Designing a minibinder against a bacterial Aha1-like domain

The surface this binder covers is made of helices, strands and loops, with aromatic and other nonpolar side chains lying among many acidic ones. It belongs to a bacterial protein containing an Activator of Hsp90 ATPase homologue 1/2-like C-terminal domain. All the structures here are computed, and every gain or loss in binding is a prediction that has not been measured.

The target's sequence: MEKLNFEVNINAPAQNVWATMLDEATYREWTSAFNEKGSYYEGEWNPGNEIRFLGPDNEGAVGGMIATVEESRPYEFISLRYLGQIVRGVDDRTSDEAKKFIGAHENYSFTEAQGVTTVKVELDSEDEWAAMLNESWPVALTKLKDLAEARP

The starting binder, 66 residues long: DENDLAMLKYAYDMYEEILRRLERQLEEALSRGDPNSEYVRRLRSRIERIKRVMERIRRRIERLEQ

Predicted complex (target, then binder):
């Protein structure tokens, strides 16, 4: 398990960046970096809730990840802990591939100073997925930046 | 198992998309500028890492399909 770190500076208040990150329409846009066919979520961002991060696989079936919200401090911090994956619409918390990231964390921090919000993403990854995340997260964060800065 | 195979195939396809994007970026960089720039060297390194990961995934898929 390897820790990966990504960050972006966004010329917008933390409240606007938070809203852009989590609003359904803009969430689909910035996370399209991870799946061009569609990327969305179902669930609520309150501590203790489960969130399903979803998108089509190459055959059009629903795939994704399941996480619980361990911590949510509005406009400041989110911590997710992974619980499993979704394969062809079915929860999988027991396969060898799922077990590689069960208990892994994905953390977002938002720090605002002088009209600029720094978003930092810290996540745990296995070697096989680290290269994909390193290539996709910078693209995703650039999209988030552009969307948040375009917001009045 | 069957879920493992599905996840590996999904991962492989995602890596193929990334590889195509990086190779287009490399082609563009070579047409514009210094083929020995730090940017080009880093881009080649990223492409090679993606290819190595894809090969490891492909071998695991083959083992599971046996």
């Amino acid at each position: 398990m390897e820790k990966l770190n990504f960050e972006v500076n966004i010329n917008a208040p933390a409240q606007n960046v938070w809203a852009t990150m989590l609003d359904e329409a803009t969430y689909r846009e910035w996370t399209s970096a991870f799946n061009e066919k569609g990327s969305y979520y179902e669930g609520e961002w309150n501590p203790g809730n489960e969130i399903r991060f979803l998108g089509p696989d190459n055959e059009g079936a629903v795939g994704g990840m399941i996480a619980t919200v361990e911590e949510s401090r509005p406009y400041e911090f989110i911590s997710l802990r992974y619980l499993g994956q979704i394969v062809r619409g079915v929860d999988d918390r027991t396969s060898d591939e799922a077990k590689k990231f069960i208990g892994a964390h994905e953390n977002y921090s938002f720090t605002e100073a002088q009209g600029v919000t720094t978003v930092k993403v810290e996540l745990d990854s296995e070697d096989e997925w680290a290269a994909m995340l390193n290539e996709s997260w910078p693209v995703a964060l650039t999209k988030l930046k552009d969307l948040a800065e375009a917001r009045p | 198992d069957e879920n493992d195979l599905a996840m590996l195939k999904y991962a492989y396809d995602m890596y193929e998309e990334i590889l195509r994007r990086l190779e287009r970026q490399l082609e563009e960089a070579l047409s514009r500028g210094d083929p020995n720039s730090e940017y080009v060297r880093r881009l080649r390194s990223r492409i090679e890492r993606i290819k190595r990961v894809m090969e490891r995934i492909r071998r695991r898929i083959e083992r599971l399909e046996q």

The binder lays its first helix along the target, from D92 past W129 and M132 to E135, while its second helix reaches the target's E97, E128, A131 and E135. Each step makes substitutions in the binder and is compared with the working design, the best one so far.

1. What happens with R to K at position 21 and L to Y at position 22? The variant scores far below the starting design and has no reliable placement on the target. Both original residues meet the target's E135, R21 by a hydrogen bond to its backbone and L22 by packing. Lysine keeps the charge with less reach, and tyrosine needs more room than leucine, so either could disturb this end of the interface.

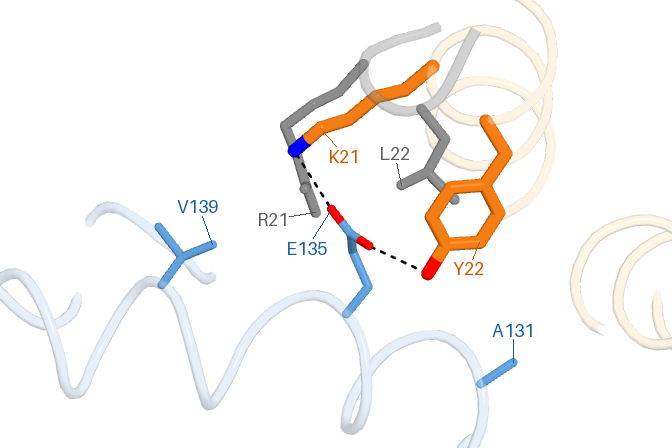
R to K at 21 and L to Y at 22 near the target's A131, E135 and V139, with old side chains gray, new ones orange and target residues blue. Throughout, dashed lines are the polar contacts of just the one model drawn; the text follows the consensus of the predictions, so the two can differ.

2. How does the binder take Y to E at position 10 with R to E at position 46? It scores far below the working design, and no dependable complex emerges. Y10 had packed on the target's D57, and R46 had formed a salt bridge with the target's E135. Both substitutions put an acid where the partner is also an acid, making repulsion a likely cause.

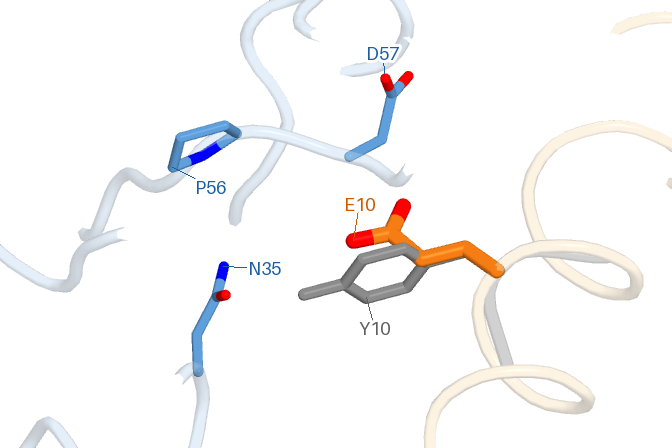
Y to E at 10, laid onto the earlier pose, with the target's N35, P56 and D57.

3. What about M to I at position 7, R to Q at position 49 and R to Q at position 60? This set scores below the working design. Isoleucine keeps the target's Q85 and picks up V87, but gives up methionine's contacts with E97 and W129. Q49 still rests on the target's A131, while Q60 loses arginine's salt bridges to E97 and E128. The shorter reach at 7 and the missing charge at 60 are both plausible costs.

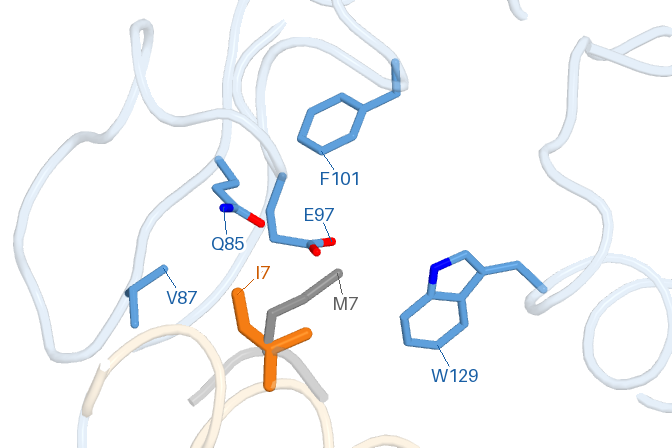
M to I at 7 among the target's Q85, V87, E97, F101 and W129.

4. Where do Y to L at position 15 and R to M at position 21 leave the design? The pair scores below it. Y15 had packed on the target's A131 and M132 and hydrogen-bonded to the backbone of E128 and M132, whereas leucine only packs on M132. M21 loses the bond to the target's E135 backbone and finds no stable partner. Nonpolar side chains seem poor replacements where the originals bond to backbone.

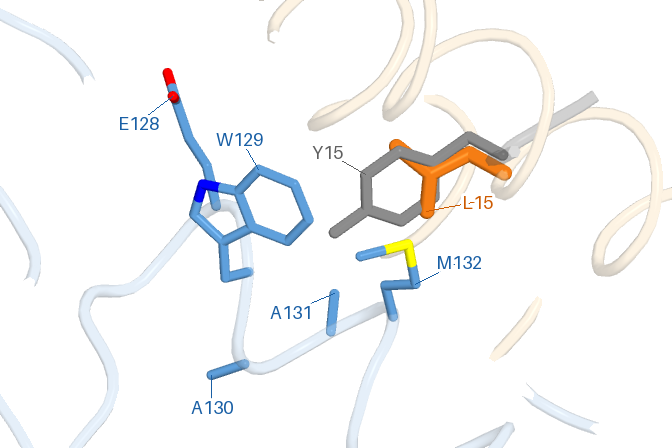
Y to L at 15 beside the target's E128 through M132.

5. What comes of M to F at position 7 and D to E at position 13? The variant scores above the working design and replaces it. F7 keeps methionine's contacts with the target's Q85, E97 and W129 and adds F101, an aromatic ring joining aromatic neighbors. E13, a carbon longer than aspartate, still packs on the target's N58 and now bonds to its backbone. Either may help, as may a new bond from the binder's Y10 to the target's G55 backbone.

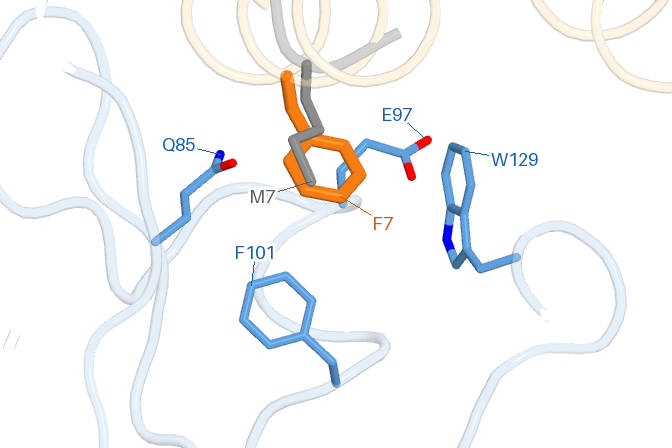
M to F at 7 with the target's Q85, E97, F101 and W129.

6. How do E to I at position 13 and L to M at position 22 compare? They score below the working design. M22 packs on the target's E135 as leucine does. I13 still touches the target's N58, but its side chain cannot hydrogen-bond, and the binder's Y10 shifts from the target's G55 and G63 to N35. A poorer fit along this loop may explain the drop.

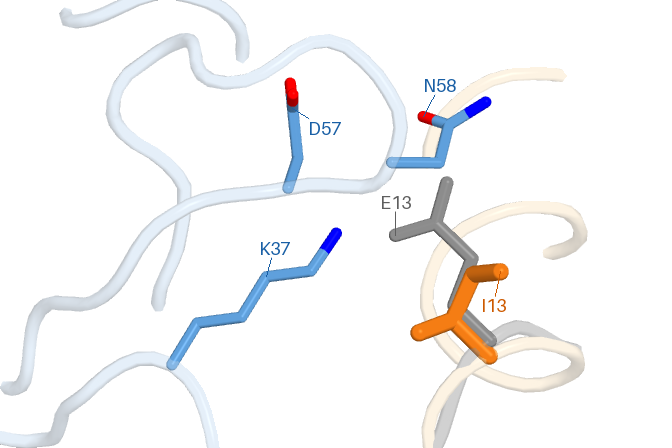
E to I at 13 near the target's K37, D57 and N58.

7. What follows from N to D at position 3 and R to N at position 60? The result scores far below the working design. N3 had packed on the target's V87 and D92; D3 instead brings a negative charge close to D92, and the binder's D4 loses its bonds to the target's S95 and D96. N60 drops the salt bridges to the target's E97 and E128. Both substitutions make the binder more negative, which probably suits this acidic surface badly.

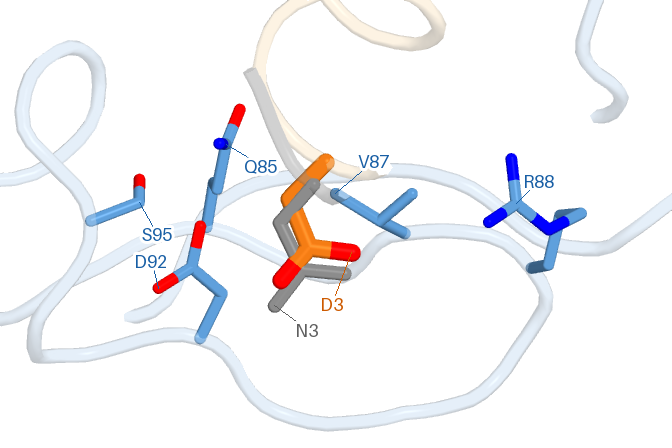
N to D at 3 with the target's Q85, V87, R88, D92 and S95.

8. What is the effect of M to Q at position 14 and E to Q at position 17? The variant scores about level with the working design, which stays. Q14 keeps the packing on the target's M132 and adds a bond to the F34 backbone. Q17 removes the like charge beside the target's E36 and bonds to the backbone of S32 and A33 as well as E36. These gains may be offset by the binder's Y10 leaving the target's G55 and G63.

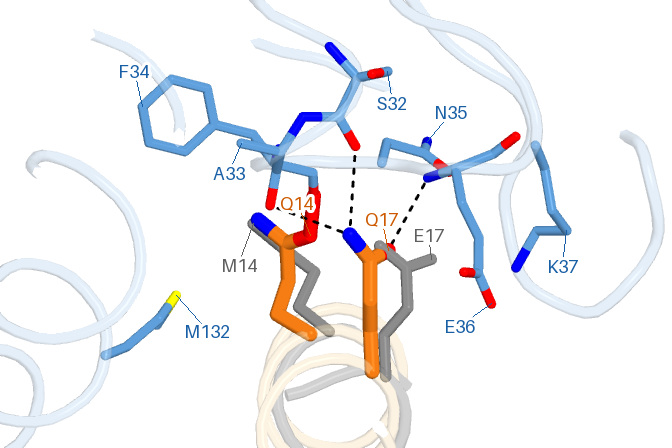
M to Q at 14 and E to Q at 17 with the target's S32 through K37 and M132.

9. What if we make E to D at position 13, E to D at position 17 and R to M at position 46? This combination scores far below the working design, with its placement left uncertain. The glutamates had bonded to the target's backbone at N58 and E36, and aspartate keeps their charge while shortening their reach. Methionine cannot replace R46's salt bridge to the target's E135. The starting design accommodates D13, so suspicion falls more on the other two.

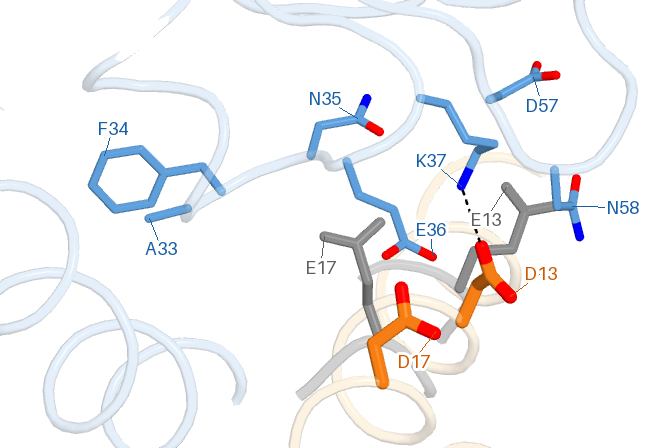
E to D at 13 and 17 with the target's A33 through K37, D57 and N58.

10. How does the design respond to L to H at position 22 and R to H at position 60? It scores far below the working design and settles into no trustworthy pose. L22 had packed on the target's E135, and R60 had paired with E97 and E128. Histidine is more polar than leucine and, being short and mostly uncharged, a poor stand-in for arginine. The two effects cannot be separated here.

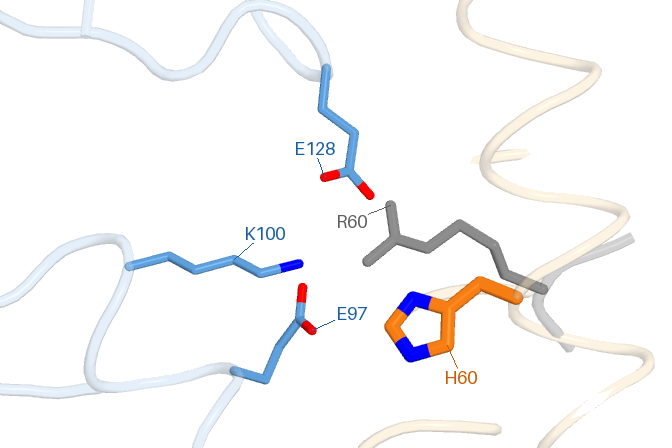
R to H at 60 with the target's E97, K100 and E128.

11. And N to E at position 3 with Y to P at position 10? Together they score far below the working design, without a credible complex. Glutamate puts an acid where N3 had packed on the target's V87 and D92. Proline removes a tyrosine that packed on the target's D57 and G63 and bonded to the G55 and G63 backbone. It also tends to break helices, so the binder's own fold may suffer.

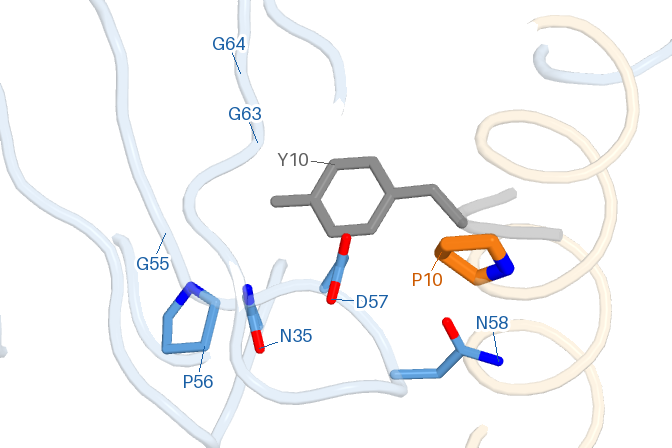
Y to P at 10 with the target's N35, G55 through N58, G63 and G64.

12. What do D to A at position 4 and E to R at position 17 bring? The pair scores far below the working design. R17 does form a salt bridge with the target's E36, though it gives up glutamate's packing and backbone bond there. A4 merely packs on the target's E97, losing aspartate's bonds to S95 and the D96 and E97 backbone, and the binder's F7 slips off Q85 and E97. D4 may therefore be an anchor despite its acidic neighbors.

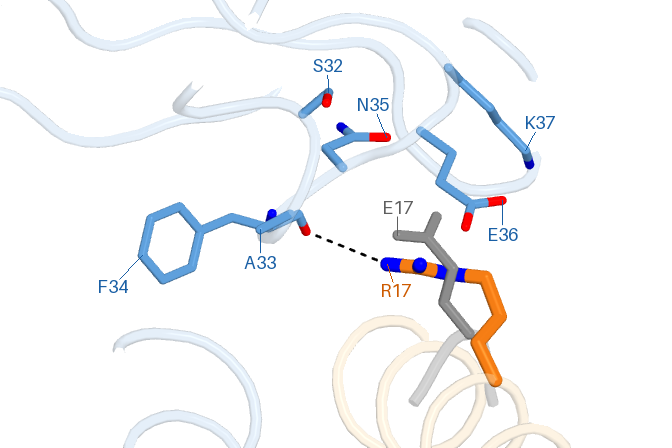
E to R at 17 beside the target's S32 through K37.

13. What happens with A to G at position 6, E to K at position 17 and I to L at position 18? The variant scores far below the working design. L18 keeps isoleucine's contacts with the target's M132 and E135. K17 gives up the contacts with the target's N35 and E36 and lies near the like-charged K37. G6 loses only a faint touch on the target's V87 but may loosen the helix, and the binder's F7 comes away from F101.

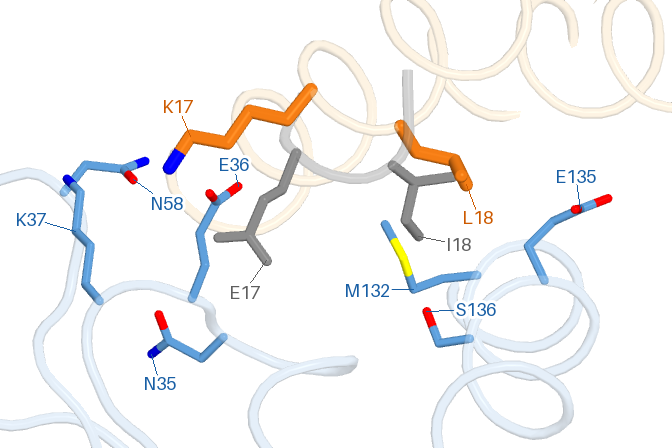
E to K at 17 and I to L at 18 with the target's N35 through K37, N58, M132, E135 and S136.

14. How do M to L at position 14 and E to Y at position 17 fare? They score above the working design, and both are carried forward. Where methionine had met only the target's M132, L14 also packs on N35 and W129. Y17 removes the charge beside the target's E36, lies along A33 through E36 and bonds to the S32 backbone. Broader packing and less repulsion could both contribute.

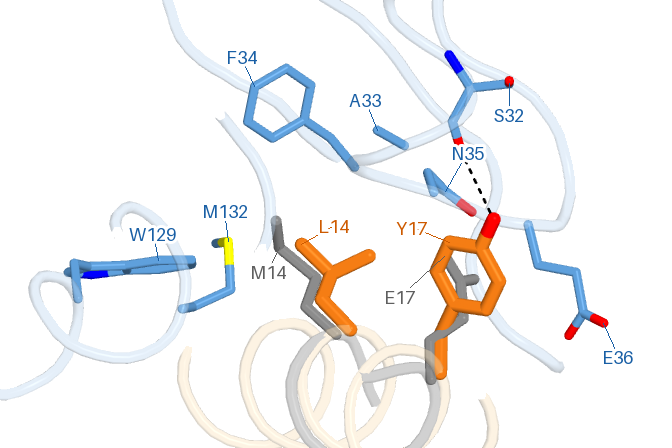
M to L at 14 and E to Y at 17 with the target's S32 through E36, W129 and M132.

15. What results from F to Q at position 7, E to I at position 16 and R to W at position 21? The set scores far below the working design and cannot be placed reliably. F7 had nestled among the target's M65, Q85, V87, E97, F101 and W129, a largely nonpolar site ill suited to glutamine. R21 had bonded to the target's A33, E135 and S136, which a rigid tryptophan is unlikely to reproduce. E16 had only grazed the target's N58, so it is the least likely cause.

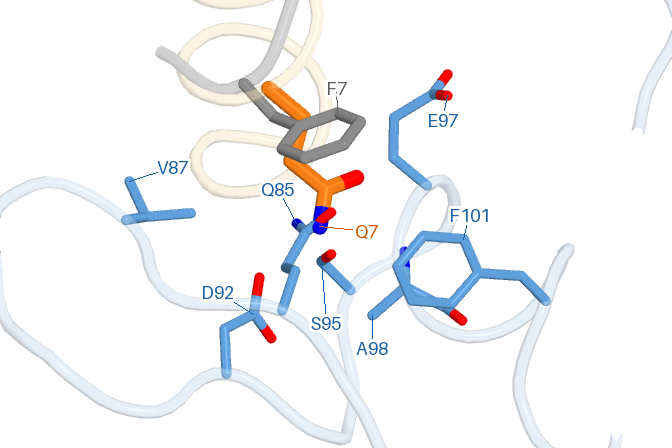
F to Q at 7, laid onto the earlier pose, with the target's Q85, V87, E97 and F101 among its neighbors.

16. What of N to Y at position 3, Y to T at position 17 and I to K at position 18? This variant scores far below the working design. Y3 trades the target's D92 for V87, and the small T17 only brushes E36, abandoning tyrosine's broad contact. K18 gains bonds to the target's A33 and S136 but leaves E135 and places a charge against nonpolar M132. With the binder's D4, L8 and Y10 also losing contacts, the whole helix seems less well seated.

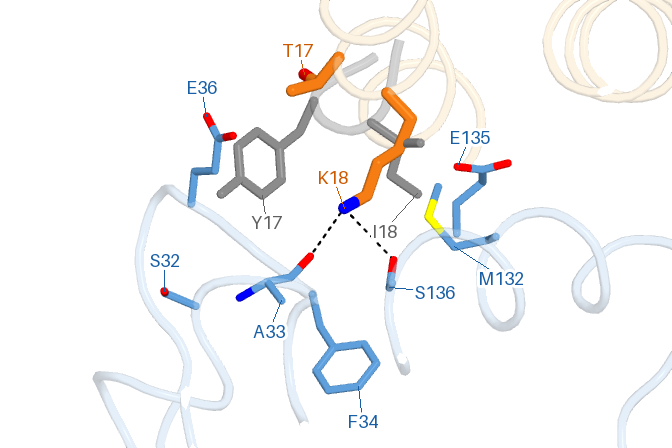
Y to T at 17 and I to K at 18 with the target's S32 through F34, E36, M132, E135 and S136.

17. Where do N to R at position 3 and A to W at position 11 land? They score about the same as the working design and are not kept. R3 turns simple packing on the target's D92 into a salt bridge, bonds to T94 and touches S95. W11 adds the target's M132 to alanine's contact with W129. The contacts do not explain why these additions bring no predicted gain.

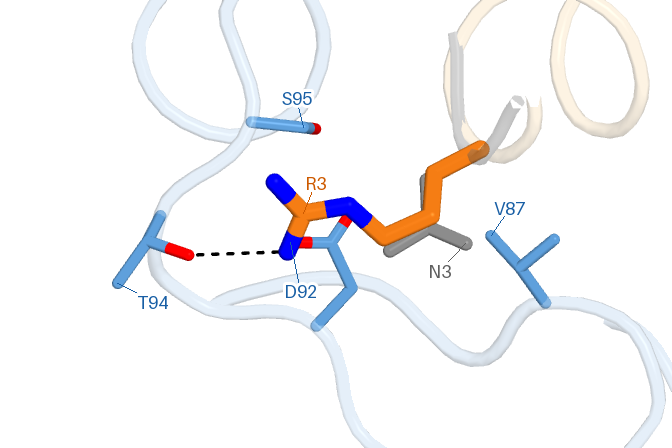
N to R at 3 with the target's V87, D92, T94 and S95.

18. What comes of Y to F at position 10, A to G at position 11 and Y to Q at position 17? The variant scores above the working design and takes its place. F10 loses the hydrogen bonds to the target's N35 and G55 but packs on P56, D57 and G63. Q17 covers less of the target than tyrosine did, yet bonds to N35 and the E36 backbone. G11 hardly touches the target's W129, which the binder's L8 now reaches. The helix may sit more snugly, though no single substitution can be credited.

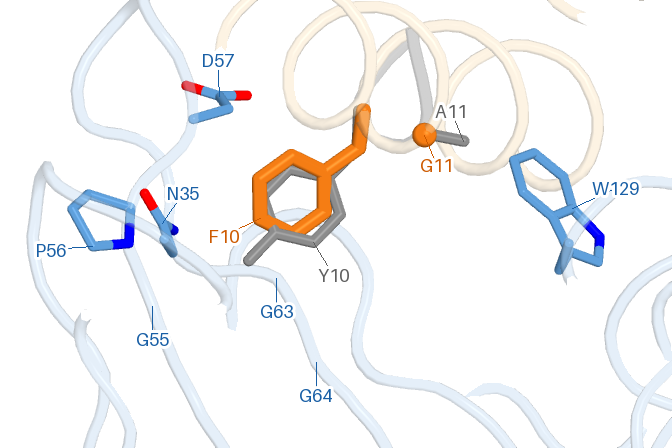
Y to F at 10 and A to G at 11 with the target's N35, G55 through D57, G63, G64 and W129.

19. How do E to S at position 13 and R to A at position 60 turn out? The pair scores roughly even with the working design, which is retained. S13 still packs on the target's N58, losing the backbone bond but also the like charge near D57. A60 loses the salt bridges to the target's E97 and E128, along with the repulsion from K100. Gains and losses may cancel. Since R60 can go here, the earlier drops cannot be blamed on its salt bridges alone.

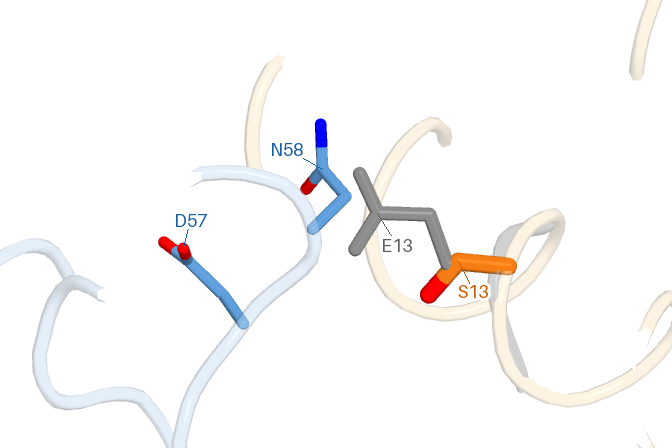
E to S at 13 beside the target's D57 and N58.

The best design overall comes from step 18 and scores far above the start. It carries F7, F10, G11, E13, L14 and Q17, and its interface is predicted with confidence.

Its sequence: DENDLAFLKFGYELYEQILRRLERQLEEALSRGDPNSEYVRRLRSRIERIKRVMERIRRRIERLEQ

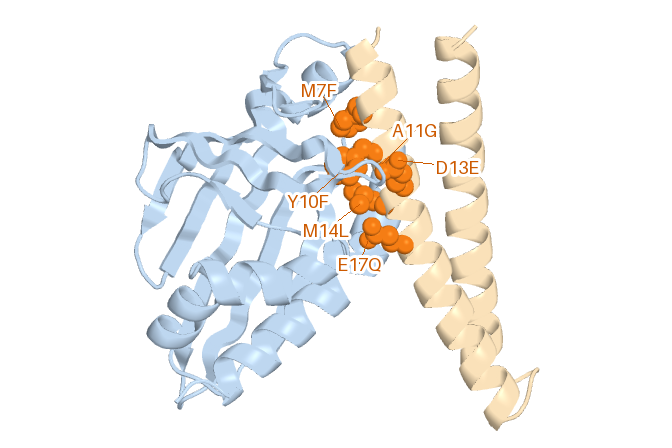
The whole final complex, with the target pale blue, the binder pale orange and the side chains that differ from the start as orange spheres.

So what does this target want from a binder? Every step changes several residues, so the answer is an inference. The predictions favor a nonpolar core along the first helix: phenylalanine at 7 against the target's F101 and W129, an aromatic ring at 10 on the P56, D57 and G63 patch, and leucine at 14 and isoleucine at 18 against M132. Position 11 can stay small, as extra bulk shows no clear benefit.

Around that core they favor side chains that can hydrogen-bond to the target's backbone: D4 at D96 and E97, Y15 at E128 and M132, and R21 at E135, with the binder's L22 and R46 also holding that glutamate. Position 17 does best with glutamine or tyrosine, neutral and long enough to lie along the target's N35 and E36. E13 and R60 make useful-looking contacts but can be exchanged together for serine and alanine with little predicted change.

The predictions argue against acids at 3, 10 and 46, which face acidic target residues, against proline in the first helix, against a polar side chain at 7, and against short or positively charged side chains at 17. An added salt bridge or hydrogen bond does not by itself improve predicted binding, so each is best judged by whether the rest of the helix keeps its contacts.